The target is an HTH cro/C1-type domain-containing protein.

Target sequence: MNARTNIQVINGPDGKPAYVVIPYAEYVSEHSAERGLIPHEVVSLTVDGATPVRAWREHLGLTQVEVAARMGISQSAYAQQEGSDRLRKASREKIATALGITAAQLDF

Starting minibinder sequence: PSLAELRAMVYRYIANEEYQEAVKLIMPLHRAGRTANSAEAREIRRLLRMILDAYKAWYDRVNQ

Predicted complex (target, then binder):
């Protein structure tokens, strides 16, 4: 089992695998990336001033601590990047990776 | 681009179900004038609301 998967398998009445349980944040990230979509909820959160990074993090149900840990930086360093409206391309790409989305999905 | 041209572009994007393109066009302008009280800023906010309403309806339909 790799670090990216916390998968449970639930068998159906015939004893064969019928369902897979994955963390909600992983599910949303994979489905959004596959379609290249920015969910309406994410766009709506930015209307009142949230940055795209913050909107995605909240939509995915992740804390700043969790995202910072994925990036190998302090929570305070992450919070400063999350609040910035002038992120460098490299920083945006690292954050997108930590969120499990593409950098293009932050570019709005 | 004039305000009338911006409006026409938004209407065209909505008509073509190109909602993300409409958002990408409008959102930077909305952010730049978010606290402004000019007629232009108010029209940009109106256009953004119209885009988001149409996008929500479309998004909910295709992601059922």
């Amino acid at each position: 089992m790799n670090a990216r998967t916390n998968i449970q398998v639930i068998n159906g009445p015939d004893g064969k695998p019928a369902y897979v349980v994955i963390p909600y944040a992983e599910y949303v990230s994979e489905h959004s990336a596959e379609r290249g979509l920015i969910p309406h909820e994410v766009v709506s959160l930015t209307v009142d001033g949230a940055t795209p990074v913050r909107a995605w993090r909240e939509h995915l149900g992740l804390t700043q601590v969790e995202v910072a840990a994925r990036m190998g930086i302090s929570q305070s360093a992450y919070a400063q990047q999350e609040g910035s409206d002038r992120l460098r391309k490299a920083s945006r790409e690292k954050i997108a990776t930590a969120l499990g989305i593409t950098a293009a999905q932050l570019d709005f | 681009p004039s305000l009338a041209e911006l409006r026409a572009m938004v209407y065209r994007y909505i008509a073509n179900e190109e909602y993300q393109e409409a958002v990408k066009l409008i959102m930077p302008l909305h952010r730049a004038g978010r606290t402004a009280n000019s007629a232009e800023a108010r029209e940009i906010r109106r256009l953004l609301r119209m885009i988001l309403d149409a996008y929500k309806a479309w998004y909910d339909r295709v992601n059922q």

All structures and binding changes described here are computational predictions, not experimental observations.

The first mutant carries M27I and H30I, and is predicted to bind far worse than the starting design, which remains the template. In the template's second helix, M27 rests against the target's F108 and H30 hydrogen-bonds to the backbone of the target's V47. Isoleucine is shorter than methionine and has no polar group to replace histidine's, so both contacts may suffer. The mutant cannot be placed reliably on the target, leaving its own contacts unknown.

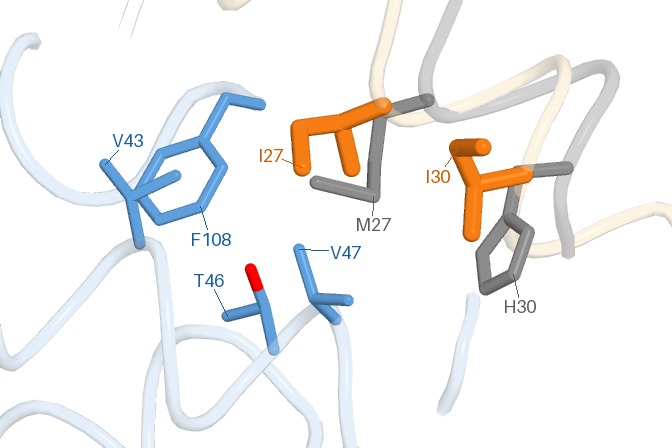
M27I and H30I near target V43, T46, V47 and F108, with old side chains gray, new ones orange and target residues blue. Only one of the repeated predictions is pictured each time, with dashes for its possible hydrogen bonds; the text counts only contacts that most of the models share.

Pairing H30I with W58L is computed to be highly unfavorable. Besides giving up the bond to the target's V47, this mutant shrinks a third-helix tryptophan that lies against the target's L37. Its binding mode is uncertain, and the two losses cannot be weighed separately.

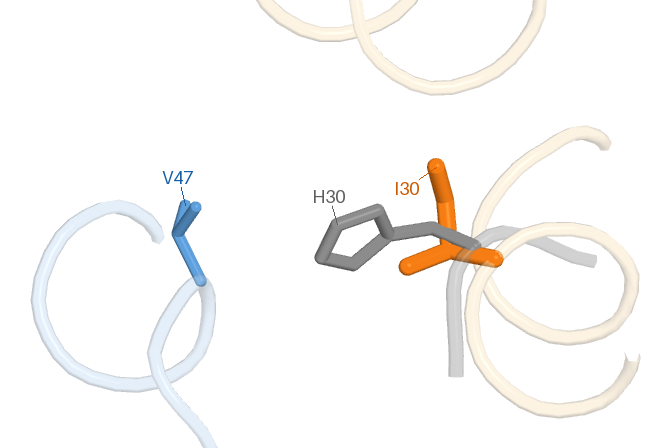
H30I beside target V47, with the mutant overlaid on the template's pose.

With Q20V and M27F, predicted binding is sharply reduced. Binder Q20, in the second helix, touches the target's L37 and I38 and hydrogen-bonds to the I38 backbone. Valine may be too short to reach this loop, while a rigid phenylalanine at 27 may fit less easily against target F108 than methionine does. No dependable pose emerges to test either idea.

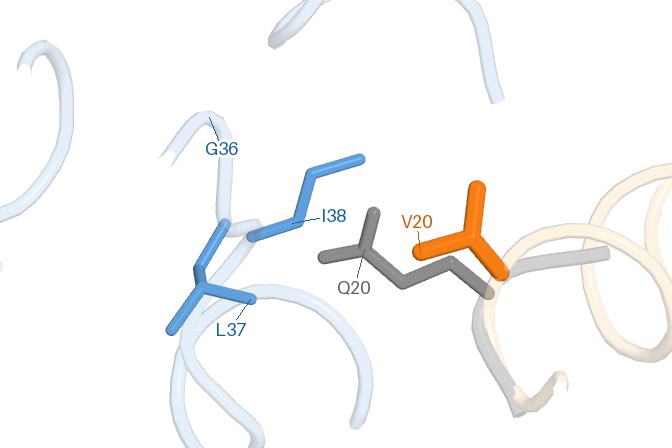
Q20V near target G36, L37 and I38, superposed on the template's pose.

The Q20E and H30Q mutant is far inferior by the score, and its placement is unresolved. Both original residues bond to the target's backbone, at I38 and V47 respectively. Glutamate keeps glutamine's shape but brings a charge beside nonpolar side chains and cannot normally donate a hydrogen bond. Glutamine at 30 can still donate one, so Q20E is the likelier liability, though the pair does not prove it.

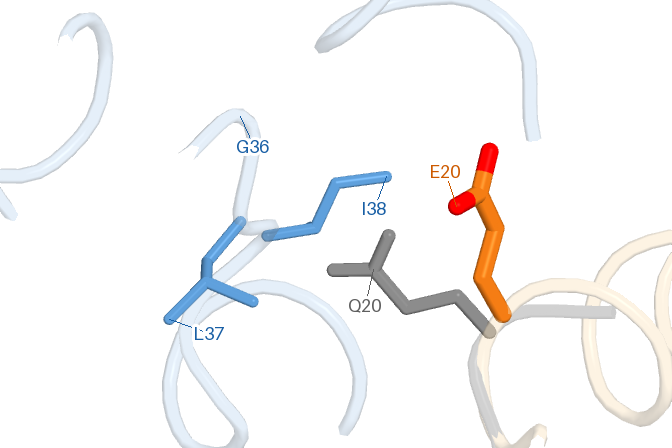
Q20E with target G36, L37 and I38, shown on the template's pose.

The calculation strongly disfavors H30I combined with N63K. N63, in the binder's tail, hydrogen-bonds to the target's R35, and lysine would put a positive charge next to that arginine. Like the other H30I mutants, this one finds no clear position on the target. That casts suspicion on isoleucine at 30, although a second swap always accompanies it.

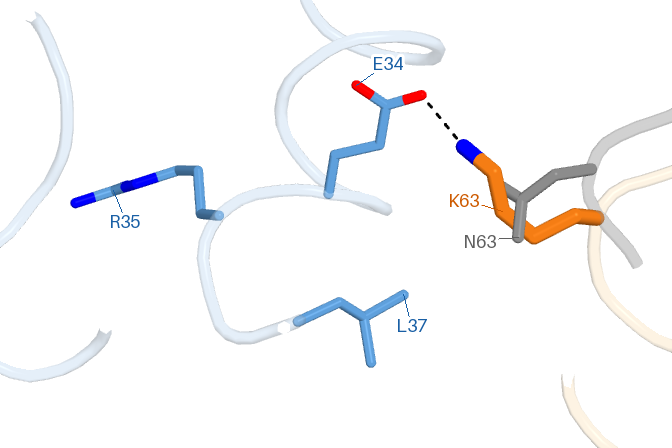
N63K near target E34, R35 and L37.

L52F together with Y59F is predicted to bind much worse. Both sites lie in the third helix, where L52 meets the target's H40 and V43, and Y59 meets its P39 and H40. A phenyl ring could crowd the space that leucine fills, while the swap at 59 removes only a hydroxyl. Without a trustworthy complex, the cause stays open.

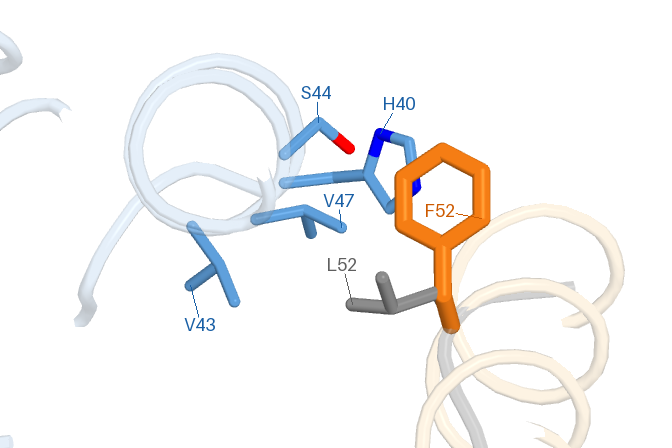
L52F among target H40, V43, S44 and V47, overlaid on the template's pose.

For K56N with Y59V, predicted binding falls steeply and no convincing arrangement is found. Binder K56 and Y59 both lean on the target's H40, with the tyrosine also covering P39. Shortening both side chains probably leaves this patch poorly covered.

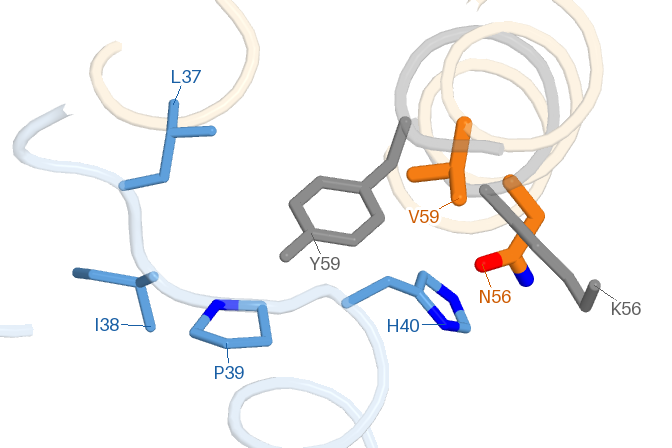
Y59V and K56N near target L37, I38, P39 and H40, superposed on the template's pose.

Swapping in R31Y and K56Q is computed to be very unfavorable. R31, in the second helix, hydrogen-bonds to the backbone of F108, the target's last residue. Tyrosine lacks arginine's charge and flexibility, and glutamine at 56 offers a shorter chain to target H40. Either could matter, but the mutant's pose is too uncertain to tell.

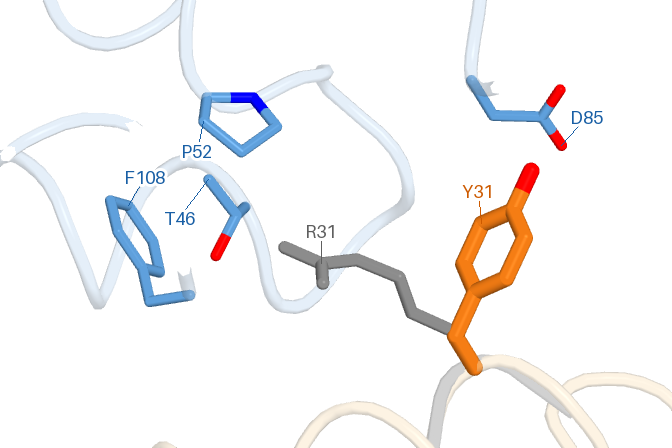
R31Y with target T46, P52, D85 and F108, shown on the template's pose.

The K24Y and Y59Q mutant is heavily disfavored by the calculation. K24, in the second helix, only grazes the target's D107 and F108, though its charge may suit that acidic chain end. Glutamine at 59 gives up the ring that covers target P39 and H40, plausibly the greater loss. Here too the binder has no well-defined placement.

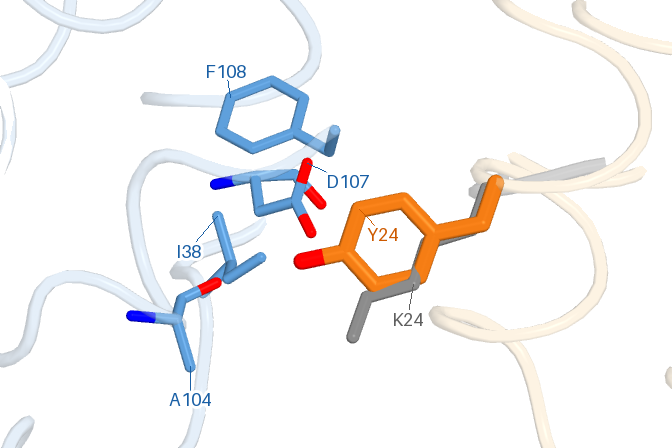
K24Y near target I38, A104, D107 and F108, overlaid on the template's pose.

L48Q with Y55R scores as greatly inferior to the template. In the third helix, L48 makes a nonpolar contact with the target's V47, while Y55 lies against its H40 and hydrogen-bonds to its I38 backbone. A polar amide and a charged chain seem poor substitutes on this largely hydrophobic surface, although no reliable structure shows how they would sit.

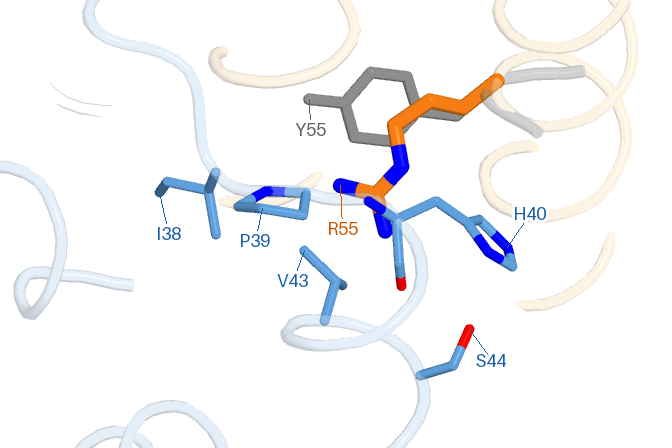
Y55R with target I38, P39, H40, V43 and S44, superposed on the template's pose.

A mutant bearing H30M and Y55L is predicted to bind far more weakly. Neither new side chain can replace the original hydrogen bonds, to the target's backbone at V47 and I38 respectively. The binder's position becomes indeterminate, as might be expected if those bonds help to align its helices.

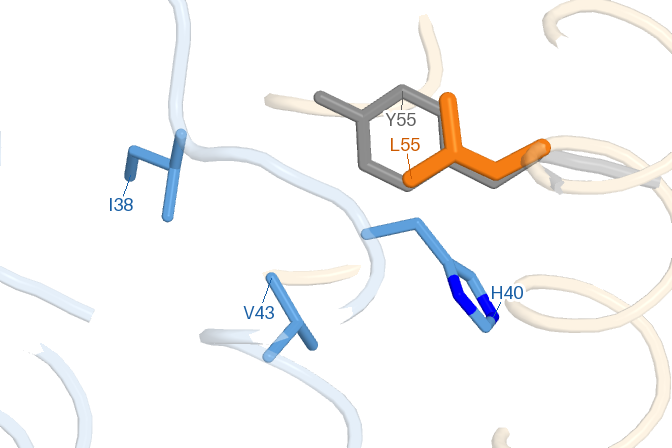
Y55L near target I38, H40 and V43, shown on the template's pose.

Predicted binding is greatly reduced by M27I with R31N. Both original residues engage the target's F108, methionine by nonpolar contact and arginine through a backbone bond. The shorter replacements may fall short of it. This mutant also lacks a credible pose, so the starting design is still the template.

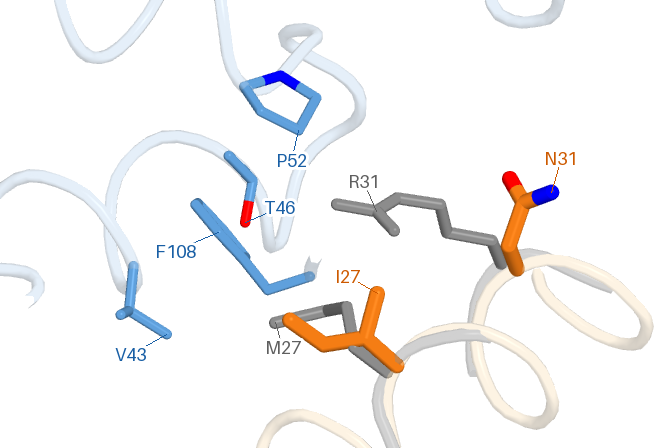
M27I and R31N near target V43, T46, P52 and F108.

The combination of M9L and Q20M is predicted to bind better. Position 9, in the first helix, makes no lasting contact with the target before or after the swap. At 20, methionine gives up glutamine's bond to target I38 and its contact with L37, and instead nestles against I38, V43 and F108. A long, flexible, nonpolar chain appears to suit this hydrophobic cluster, which would also fit the poor showing of short valine and charged glutamate. An indirect contribution from L9 remains possible. Both swaps enter the template.

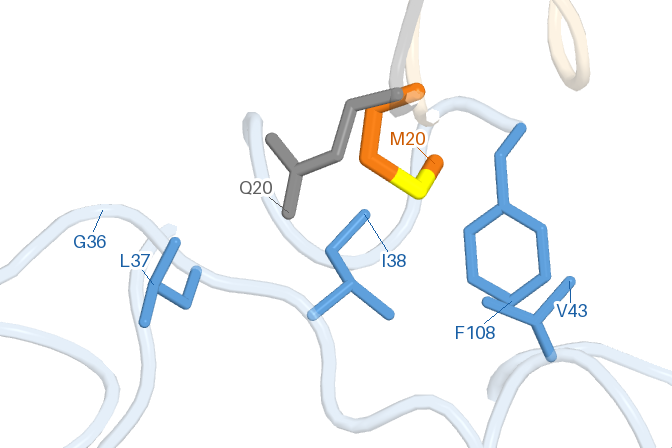
Q20M among target G36, L37, I38, V43 and F108.

Adding G33K and Y59W is computed to be favorable. Neither glycine nor lysine at 33 holds a steady contact with the target, though lysine may stabilize the binder's second helix. In the template Y59 touches target L37, P39 and H40, whereas W59 touches I38, P39 and H40. The broader ring may cover this stretch more fully, consistent with the losses in mutants carrying the smaller phenylalanine, valine or glutamine.

The binder also shifts. Its V23 gains contact with target F108, and its I26 with target T46 and V47. In exchange, M20 leaves target V43, L48 leaves target V47, and R31 loses its bond to the target's F108 backbone. The gain therefore belongs to the pair of swaps and the rearrangement together, and both swaps are carried forward.

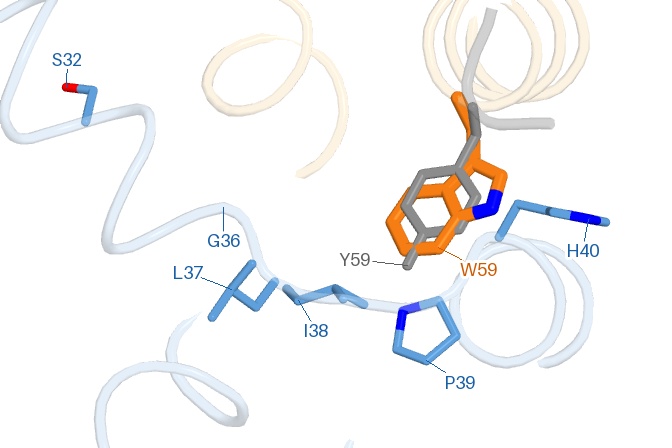
Y59W with target S32, G36, L37, I38, P39 and H40.

The E21D and Y55F mutant is inferior by the score. Position 21, in the second helix, has no persistent target contact with either side chain. F55 preserves tyrosine's contacts with target H40 and V43 and also touches I38, but without the hydroxyl it loses the hydrogen bond to the I38 backbone. That bond is the most likely explanation, and the arginine and leucine mutants also lacked a hydroxyl here. Aspartate's weaker preference for helices could contribute as well. The template is unchanged.

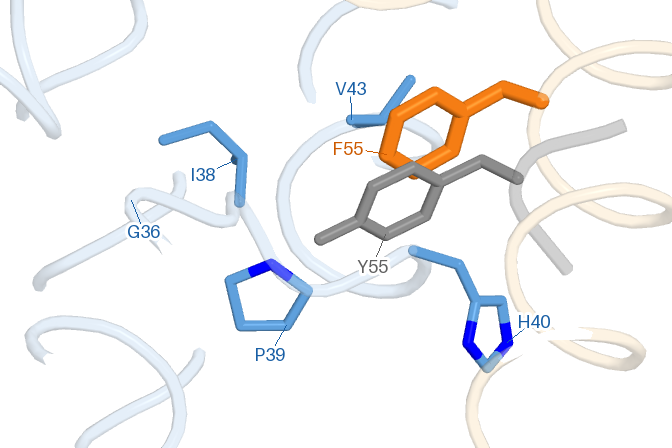
Y55F near target G36, I38, P39, H40 and V43.

L52P with W58F is strongly disfavored by the calculation. In the current template, L52 touches the target's V43, S44 and V47, and proline keeps S44 and V47 but loses V43. Neither ring at 58 makes steady contact. Proline lacks the backbone NH that a helix needs, so it may distort the third helix. The pose moves: binder L48 and R49 reach target V47, and R49 forms a salt bridge with target D48, but binder V23 loses V43 and F108, and binder I26 loses T46. The new contacts apparently do not make up for the disturbed hydrophobic center, and neither swap is kept.

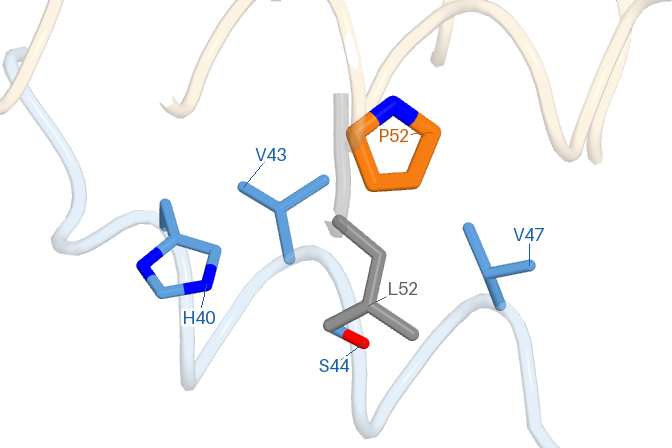
L52P with target H40, V43, S44 and V47.

With H30Q and D60L, predicted binding is improved. Glutamine keeps the hydrogen bonds that H30 now makes to the target's T46 and V47 backbone, while dropping a contact with G49. Its amide can do what the nonpolar isoleucine and methionine could not. In the third helix, D60 has no steady partner, but L60 rests on the target's H40.

Elsewhere, binder W58 gains contact with target R35 and binder W59 with target G36, while binder R31 loses a salt bridge to target D85. The added nonpolar coverage may explain the gain, although the swaps are not tested separately. H30Q also appeared in the much poorer mutant with Q20E, so its value may depend on its companions and the template. Both swaps are retained.

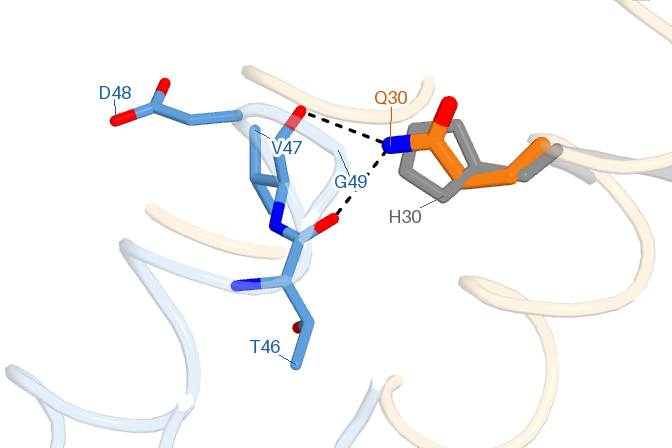
H30Q beside target T46, V47, D48 and G49.

This mutant is the best design overall. It carries M9L, Q20M, H30Q, G33K, Y59W and D60L, has a confidently modelled interface, and is predicted to bind far better than the starting design.

Final sequence: PSLAELRALVYRYIANEEYMEAVKLIMPLQRAKRTANSAEAREIRRLLRMILDAYKAWWLRVNQ

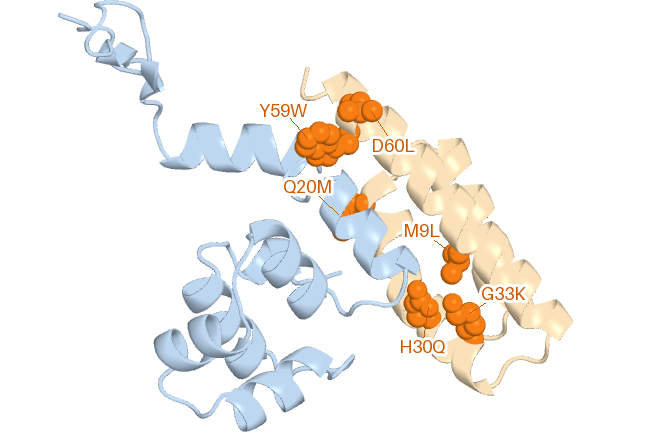
The final complex, with the target pale blue, the binder pale orange and side chains that differ from the start as orange spheres.

The predictions favor a hydrophobic center built from the binder's second and third helices. Binder M20 and V23 cover the cluster of target I38, V43 and F108, with a long, flexible, nonpolar chain preferred at 20. Binder I26, L48 and L52 gather around target V47, and M27 meets target P52. At the target's stretch from E34 to H40, the favored design offers large rings at 58 and 59, with W59 also bonding to the G36 and I38 backbone, and it surrounds H40 with Y55, K56, W59 and L60.

Polar groups are favored where the target exposes its backbone: a tyrosine hydroxyl at binder position 55 for target I38, and glutamine or histidine at binder position 30 for target T46 and V47. Charge pairing is less settled, since binder R34 forms a salt bridge with target D85 while binder R31 sits near the like-charged target R86.

Because every swap was made in a pair, the warnings are inferences. The predictions argue against short or acidic residues at 20, nonpolar residues at 30, loss of the hydroxyl at 55, smaller side chains at 59, and proline or a bulky ring at 52.